The target is an NfeD-like C-terminal domain-containing protein from Actinomycetes.

Target sequence: MARDASAVGRVGELVHPTRGADGPGEVKVRIRGASEIYLAWSEEPLPAGTAVLVVESRGARTVDVVPWSSPLPD

Starting nanobody (VHH), numbered sequentially rather than by an antibody scheme: QWQLVESGGGLVQAGGSLRLSCTASGFSISGYLMGWYRQTAGNEREWVAFINRRGTPNYADSVKGRFTISRDNAKNTVYLQMNSLKPEDTAVYYCAAFDPTLSGGAHWGQGTPVTVSS

Here is the predicted structure of the unmutated complex.
């Protein structure tokens, strides 16, 4: 339930690919020094290893993600 | 051609309020997840808030209850109302637009500085 919301706004990495509308993948996100795994849905299929931004929680440890691109050089 | 321009930053005393605006040109925000991030010198950019295409907001725990994100698609503008400001809110605030349907598509503004004095 509410625990999924703490992943929103964080960048993670897909550890299993997404299949767009056909099925979720899995994203690993670090939260307070620990890694957490969520089911991840995206609009388009994304391969494992893709950096993604968590943009919404569906509850039940399920999130929506978008591809994360580096916006600025640091 | 694509631009996001933030405005409304400045100096404010602790407990005060500011309203940030972010206006897009060259594209319509209606198809985008809109967000605010903030950054202090020497630190990574911190997520503040998102508002999805349907207008549903999400907030970082540190700002929940004090900040309100909203969007006005007709004016191509997203807002961040910041109330009960604390010195810890001092940062450069960035507006961002994320295309949920494309690989890596993101637009960032130039940032607007906010300083909260104690």
């Amino acid at each position: 339930m509410a625990r999924d919301a703490s992943a929103v706004g964080r960048v993670g990495e897909l550890v299993h690919p997404t299949r767009g509308a056909d099925g979720p993948g899995e994203v690993k996100v670090r939260i307070r020094g620990a890694s957490e795994i969520y089911l991840a849905w995206s609009e388009e299929p994304l391969p494992a290893g893709t950096a993604v931004l968590v943009v919404e929680s569906r509850g039940a440890r399920t999130v929506d993600v978008v591809p994360w691109s580096s916006p600025l050089p640091d | 051609q694509w631009q996001l321009v933030e405005s409304g930053g400045g100096l404010v005393q602790a407990g005060g309020s500011l309203r940030l605006s972010c206006t897009a040109s060259g594209f319509s925000i209606s198809g985008y997840l809109m967000g605010w991030y903030r950054q202090t010198a020497g630190n990574e950019r911190e997520w503040v808030a998102f508002i999805n295409r349907r207008g549903t907001p999400n907030y970082a725990d540190s700002v929940k209850g004090r900040f309100t994100i909203s969007r006005d698609n007709a004016k191509n503008t997203v807002y961040l109302q910041m109330n009960s400001l604390k010195p810890e809110d001092t940062a450069v605030y960035y507006c961002a637009a994320f295309d949920p349907t494309l690989s890596g598509g993101a637009h960032w503004g130039q940032g607007t500085p906010v300083t909260v004095s104690s």

All structures and binding outcomes described here are computed predictions, not measurements.

## Variant 1: Asn58Trp

The CDR2 mutation Asn58Trp ranked worse than the starting design, which remained the reference. Asn58 had only grazed target Val55 and Glu56, and with tryptophan the binder could not be placed reliably. The large ring may have been hard to accommodate, but no dependable contacts were available to confirm this.

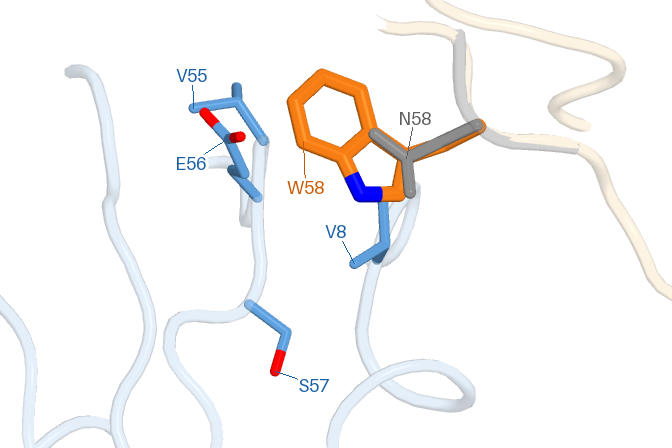
Asn58Trp laid onto the reference pose near target Val8, Val55, Glu56 and Ser57, with the old side chain gray, the new one orange and target residues blue. Only one of the repeated predictions is pictured each time, with dashes for its possible hydrogen bonds; only those that persist from model to model count as bonds in the text.

## Variant 2: Ala106Asn

Predicted affinity rose with Ala106Asn in CDR3, and this variant became the reference. Alanine had brushed only target Ser69, whereas asparagine lay lightly along the target from Pro67 to Ser70. Its longer, polar side chain probably suited the backbone groups and serines there.

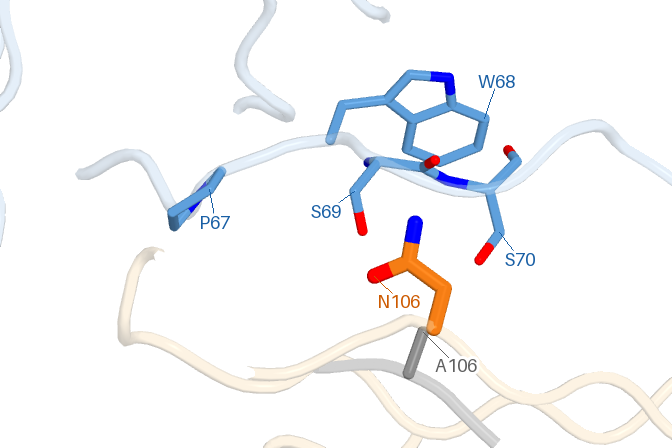
Ala106Asn beside target Pro67, Trp68, Ser69 and Ser70.

## Variant 3: Leu33Val

Leu33Val in CDR1 gave a predicted gain and was carried forward. Both side chains rested against target Val55, but hydrogen bonds appeared elsewhere, from binder Asn52 to target Glu56 and from binder Asn106 to target Ser69. The shorter valine may have let the binder settle closer while preserving the hydrophobic contact.

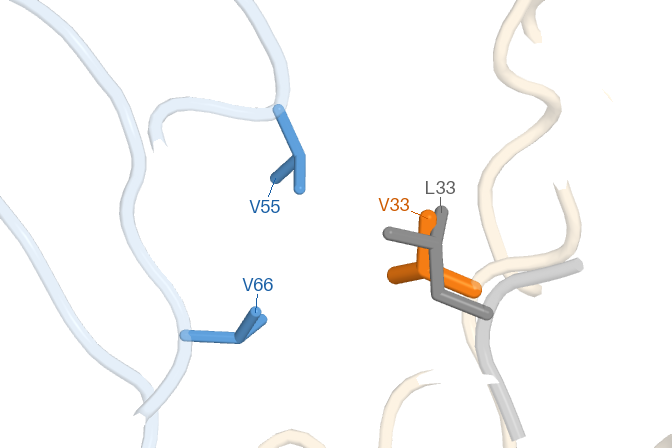
Leu33Val with target Val55 and Val66.

## Variant 4: Phe50Arg

The variant carrying Phe50Arg in CDR2 ranked far lower, and the reference stood. Phe50 had covered a nonpolar patch formed by target Val8, Gly9, Leu53 and Val55. Arginine yielded no reliable model of the complex, plausibly because it removed the aromatic packing and put a charge against a hydrophobic surface.

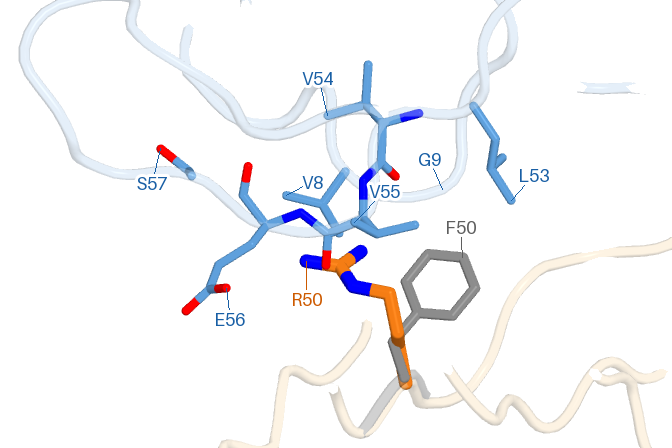
Phe50Arg laid onto the reference pose, with target Val8, Gly9 and Leu53 through Ser57.

## Variant 5: Arg53Pro

Arg53Pro in CDR2 left the ranking about the same and was not kept. Arginine had formed a salt bridge with target Glu43, while proline made no consistent contact. Binder Trp108 also lost its contact with target Leu72. The salt bridge apparently contributed little, as is common for charge pairs exposed to water.

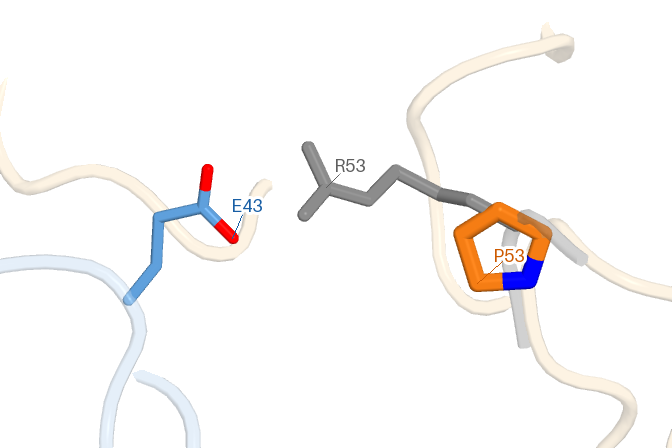
Arg53Pro near target Glu43.

## Variant 6: Asp99Gly

With Asp99Gly in CDR3, the design ranked higher and became the reference. Neither residue did more than skim target Val66 and Pro67. Elsewhere, binder Asn58 met target Val8, binder Phe98 reached target Val66, and binder Asn106 gained a hydrogen bond to the backbone of target Pro67. The benefit therefore seemed indirect: removing a charge or freeing the backbone may have helped CDR3 seat itself.

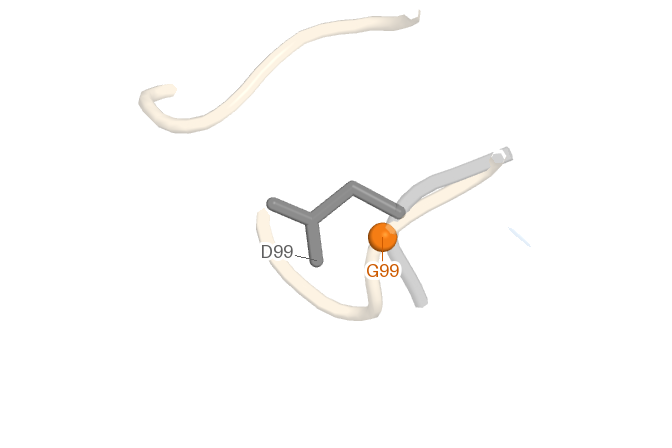
Asp99Gly, with no target residue close enough to be drawn.

## Variant 7: Phe98Ala and Asn106Met

Together, the CDR3 mutations Phe98Ala and Asn106Met caused a large predicted loss, and both were discarded. Phe98 had spanned target Leu53, Val66 and Trp68, of which alanine retained only Val66. Met106 took up contact with Leu53 and Trp68 and made a backbone hydrogen bond to target Ser70, but the asparagine's bonds to the target backbone at Pro67 and Ser69 were gone.

Binder Arg45 and Trp108 also gained contact with target Pro73, while binder Asn58 left target Val8. The new contacts evidently did not replace the old, although the loss could not be assigned to either mutation alone.

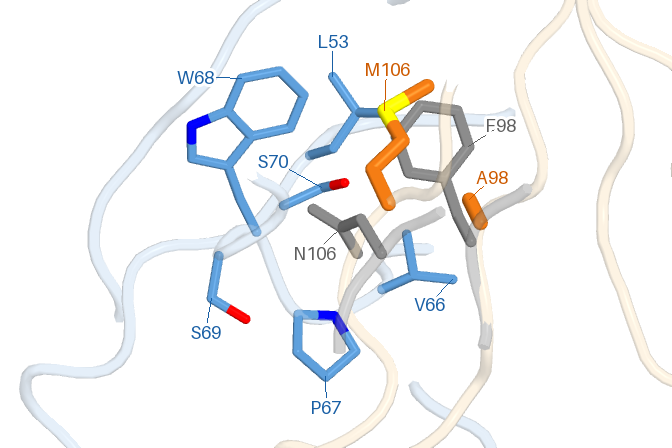
Phe98Ala and Asn106Met with target Leu53 and Val66 through Ser70.

## Variant 8: Arg53Ile and Pro100Val

Arg53Ile in CDR2 combined with Pro100Val in CDR3 ranked better, and both entered the reference. Ile53 lay against target Glu43 in place of the former salt bridge, and Val100 touched that glutamate as proline had. Binder Arg54 took over the salt bridge, while binder Asn58 shifted from target Val8 to Glu56. The branched side chains may have fitted the nonpolar stem of Glu43, but their separate contributions were not resolved.

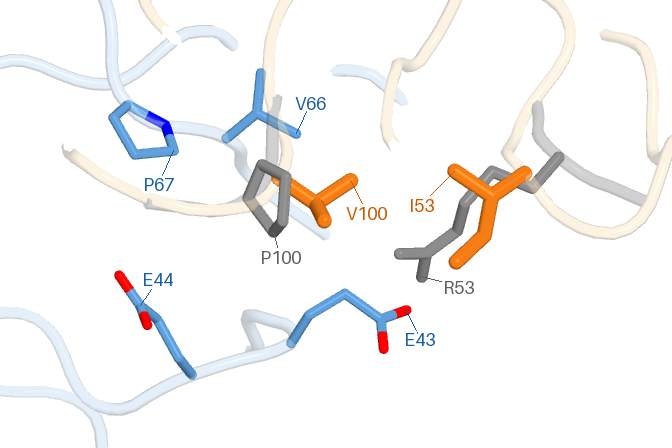
Arg53Ile and Pro100Val with target Glu43, Glu44, Val66 and Pro67.

## Variant 9: Asn58Leu

Predicted affinity fell with Asn58Leu in CDR2, so asparagine stayed. Asn58 had rested on target Glu56, whereas leucine contacted target Val8 instead. Taken with the tryptophan result, this suggested that a small polar amide suited the site better than a hydrophobic group.

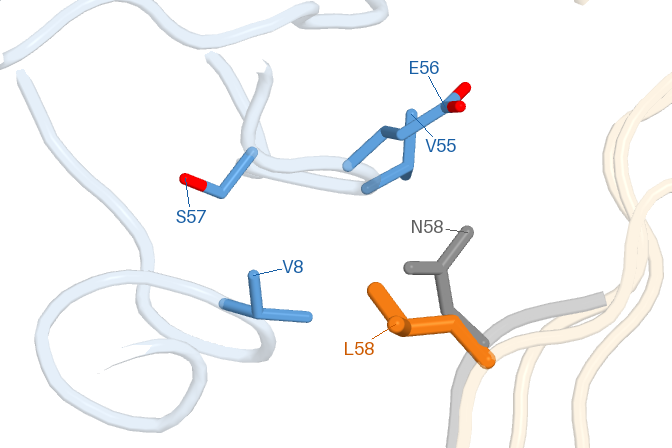
Asn58Leu with target Val8, Val55, Glu56 and Ser57.

## Variant 10: Phe98Ile

Phe98Ile in CDR3 ranked lower and was set aside. Isoleucine still reached target Leu53, Val66 and Trp68, but binder Asn106 lost its hydrogen bond to the backbone of target Pro67. Hydrophobicity alone seemed insufficient, and the flat ring may have both filled the site and positioned the loop.

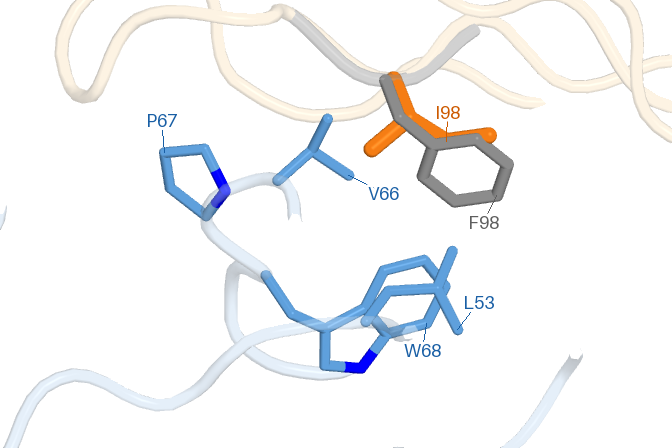
Phe98Ile with target Leu53, Val66, Pro67 and Trp68.

## Variant 11: Gly105Gln

A predicted loss followed Gly105Gln in CDR3, leaving the reference unchanged. Like glycine, glutamine made only glancing contact with target Ser69. However, binder Asn106 lost its bond to target Pro67, binder Trp108 parted from target Trp68, and binder Asp61 came near the like charge of target Asp4. These scattered changes suggested that the added side chain had shifted the binder.

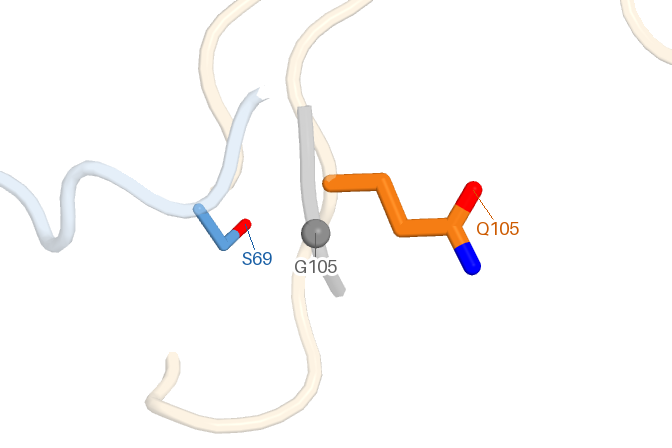
Gly105Gln near target Ser69.

## Variant 12: Gly105Ile

At the same position, Gly105Ile also ranked worse than the reference and was dropped. Isoleucine found no stable partner on the target. Binder Leu102 moved from target Pro67 to Pro47, binder Phe98 left target Val66, and the bond from binder Asn106 to Pro67 again disappeared. Since polar and nonpolar replacements both ranked lower, the loop probably relied on glycine's small size or backbone freedom.

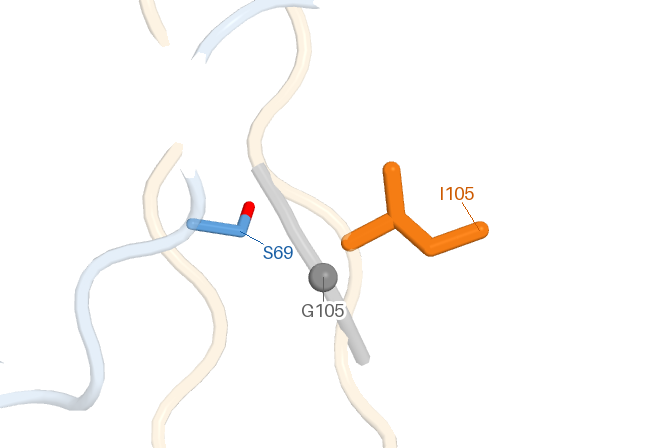
Gly105Ile near target Ser69.

## Variant 13: Thr101Leu

Predicted affinity was essentially unchanged by Thr101Leu in CDR3, and threonine was retained. Either side chain leaned on target Glu44, although with the mutation binder Leu102 lost contact with target Leu46. The contact with Glu44 did not appear to require threonine's hydroxyl group.

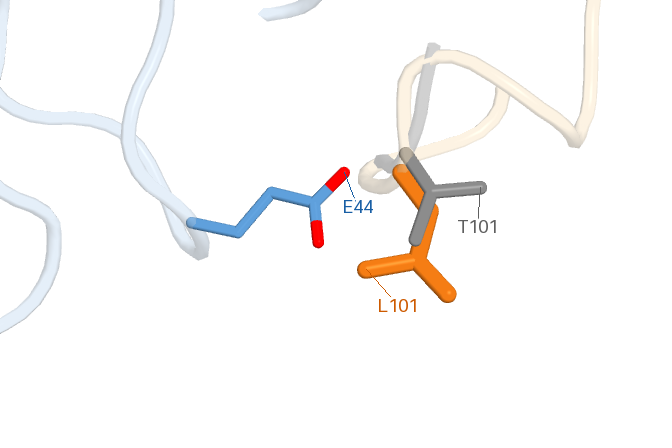
Thr101Leu beside target Glu44.

## Variant 14: Asn106Trp

With Asn106Trp in CDR3, predicted affinity fell sharply, and the reference stood. Tryptophan spread over target Trp68, Ser69, Ser70 and Leu72 but gave up asparagine's hydrogen bonds to Pro67 and Ser69. Contacts of binder Phe98 with target Val66 and binder Trp108 with target Trp68 were lost too. Broader packing apparently could not offset the missing bonds and disturbed neighbors.

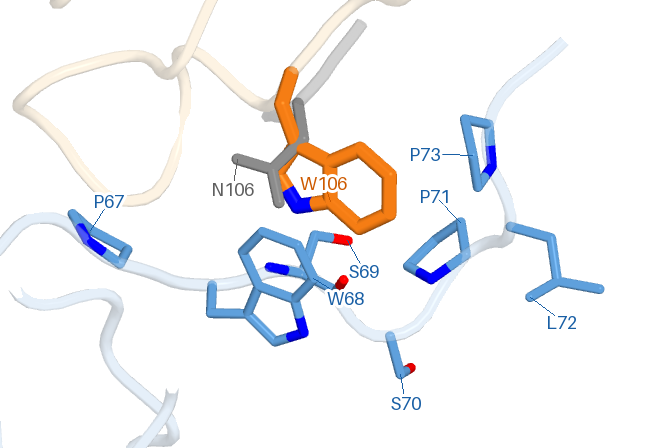
Asn106Trp along target Pro67 through Pro73.

## Variant 15: Asn58Asp and Leu102His

Asn58Asp in CDR2 paired with Leu102His in CDR3 ranked lower, and neither was kept. Asp58 only brushed target Val8, Glu56 and Ser57, and its charge may have been repelled by Glu56. His102 still met target Pro67 but lacked leucine's contact with target Leu46 and its backbone hydrogen bond to target Glu44. Either mutation, or both, could have caused the loss.

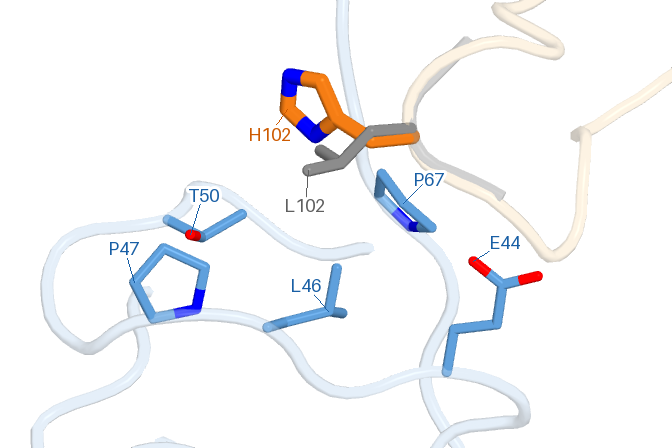
Leu102His with target Glu44, Leu46, Pro47, Thr50 and Pro67.

## Variant 16: Arg54Lys

Arg54Lys in CDR2 ranked about level with the reference and was not adopted. Lysine preserved the positive charge but made no lasting contact, so the salt bridge to target Glu43 vanished. As at binder position 53, pairing with this glutamate seemed dispensable.

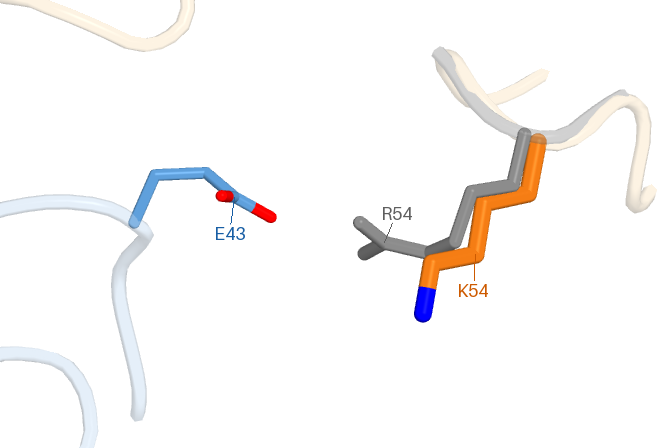
Arg54Lys near target Glu43.

## The final design and what the target favors

Variant 8 was the best design overall and ranked far higher than the start, with a confidently predicted interface. It carried Leu33Val, Arg53Ile, Asp99Gly, Pro100Val and Ala106Asn.

Final sequence: QWQLVESGGGLVQAGGSLRLSCTASGFSISGYVMGWYRQTAGNEREWVAFINIRGTPNYADSVKGRFTISRDNAKNTVYLQMNSLKPEDTAVYYCAAFGVTLSGGNHWGQGTPVTVSS

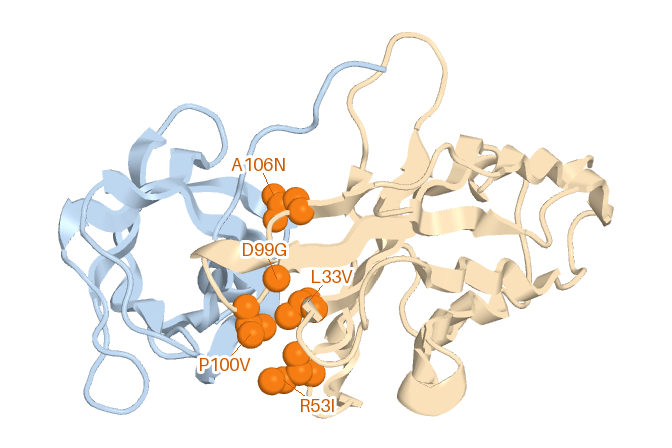
The final complex, with the target pale blue, the binder pale orange and side chains that differ from the start shown as orange spheres.

The predictions favored aromatic cover for the target's hydrophobic surface. Binder Phe50 lay over target Val8, Gly9, Leu53 and Val55, and binder Phe98 over target Leu53, Val66 and Trp68, with a compact valine preferred at binder position 33. The framework residues Trp47 and Trp108 extended this packing, though neither was varied.

Around that core, the models preferred asparagine at binder position 106, hydrogen bonded to target Pro67 and Ser69, and at position 58, beside target Glu56. Glycine was favored at binder positions 99 and 105. Binder Ile53 and Val100 were favored as a pair against target Glu43, while binder Leu102, never tested alone, fitted against target Leu46 and Pro67.

Salt bridges to target Glu43 offered little predicted benefit, and binder position 101 accepted threonine or leucine. The binder changes to avoid, on these predictions, were arginine at 50, hydrophobic residues at 58, loss of the ring at 98, a side chain at 105 and a bulky aromatic in place of the amide at 106.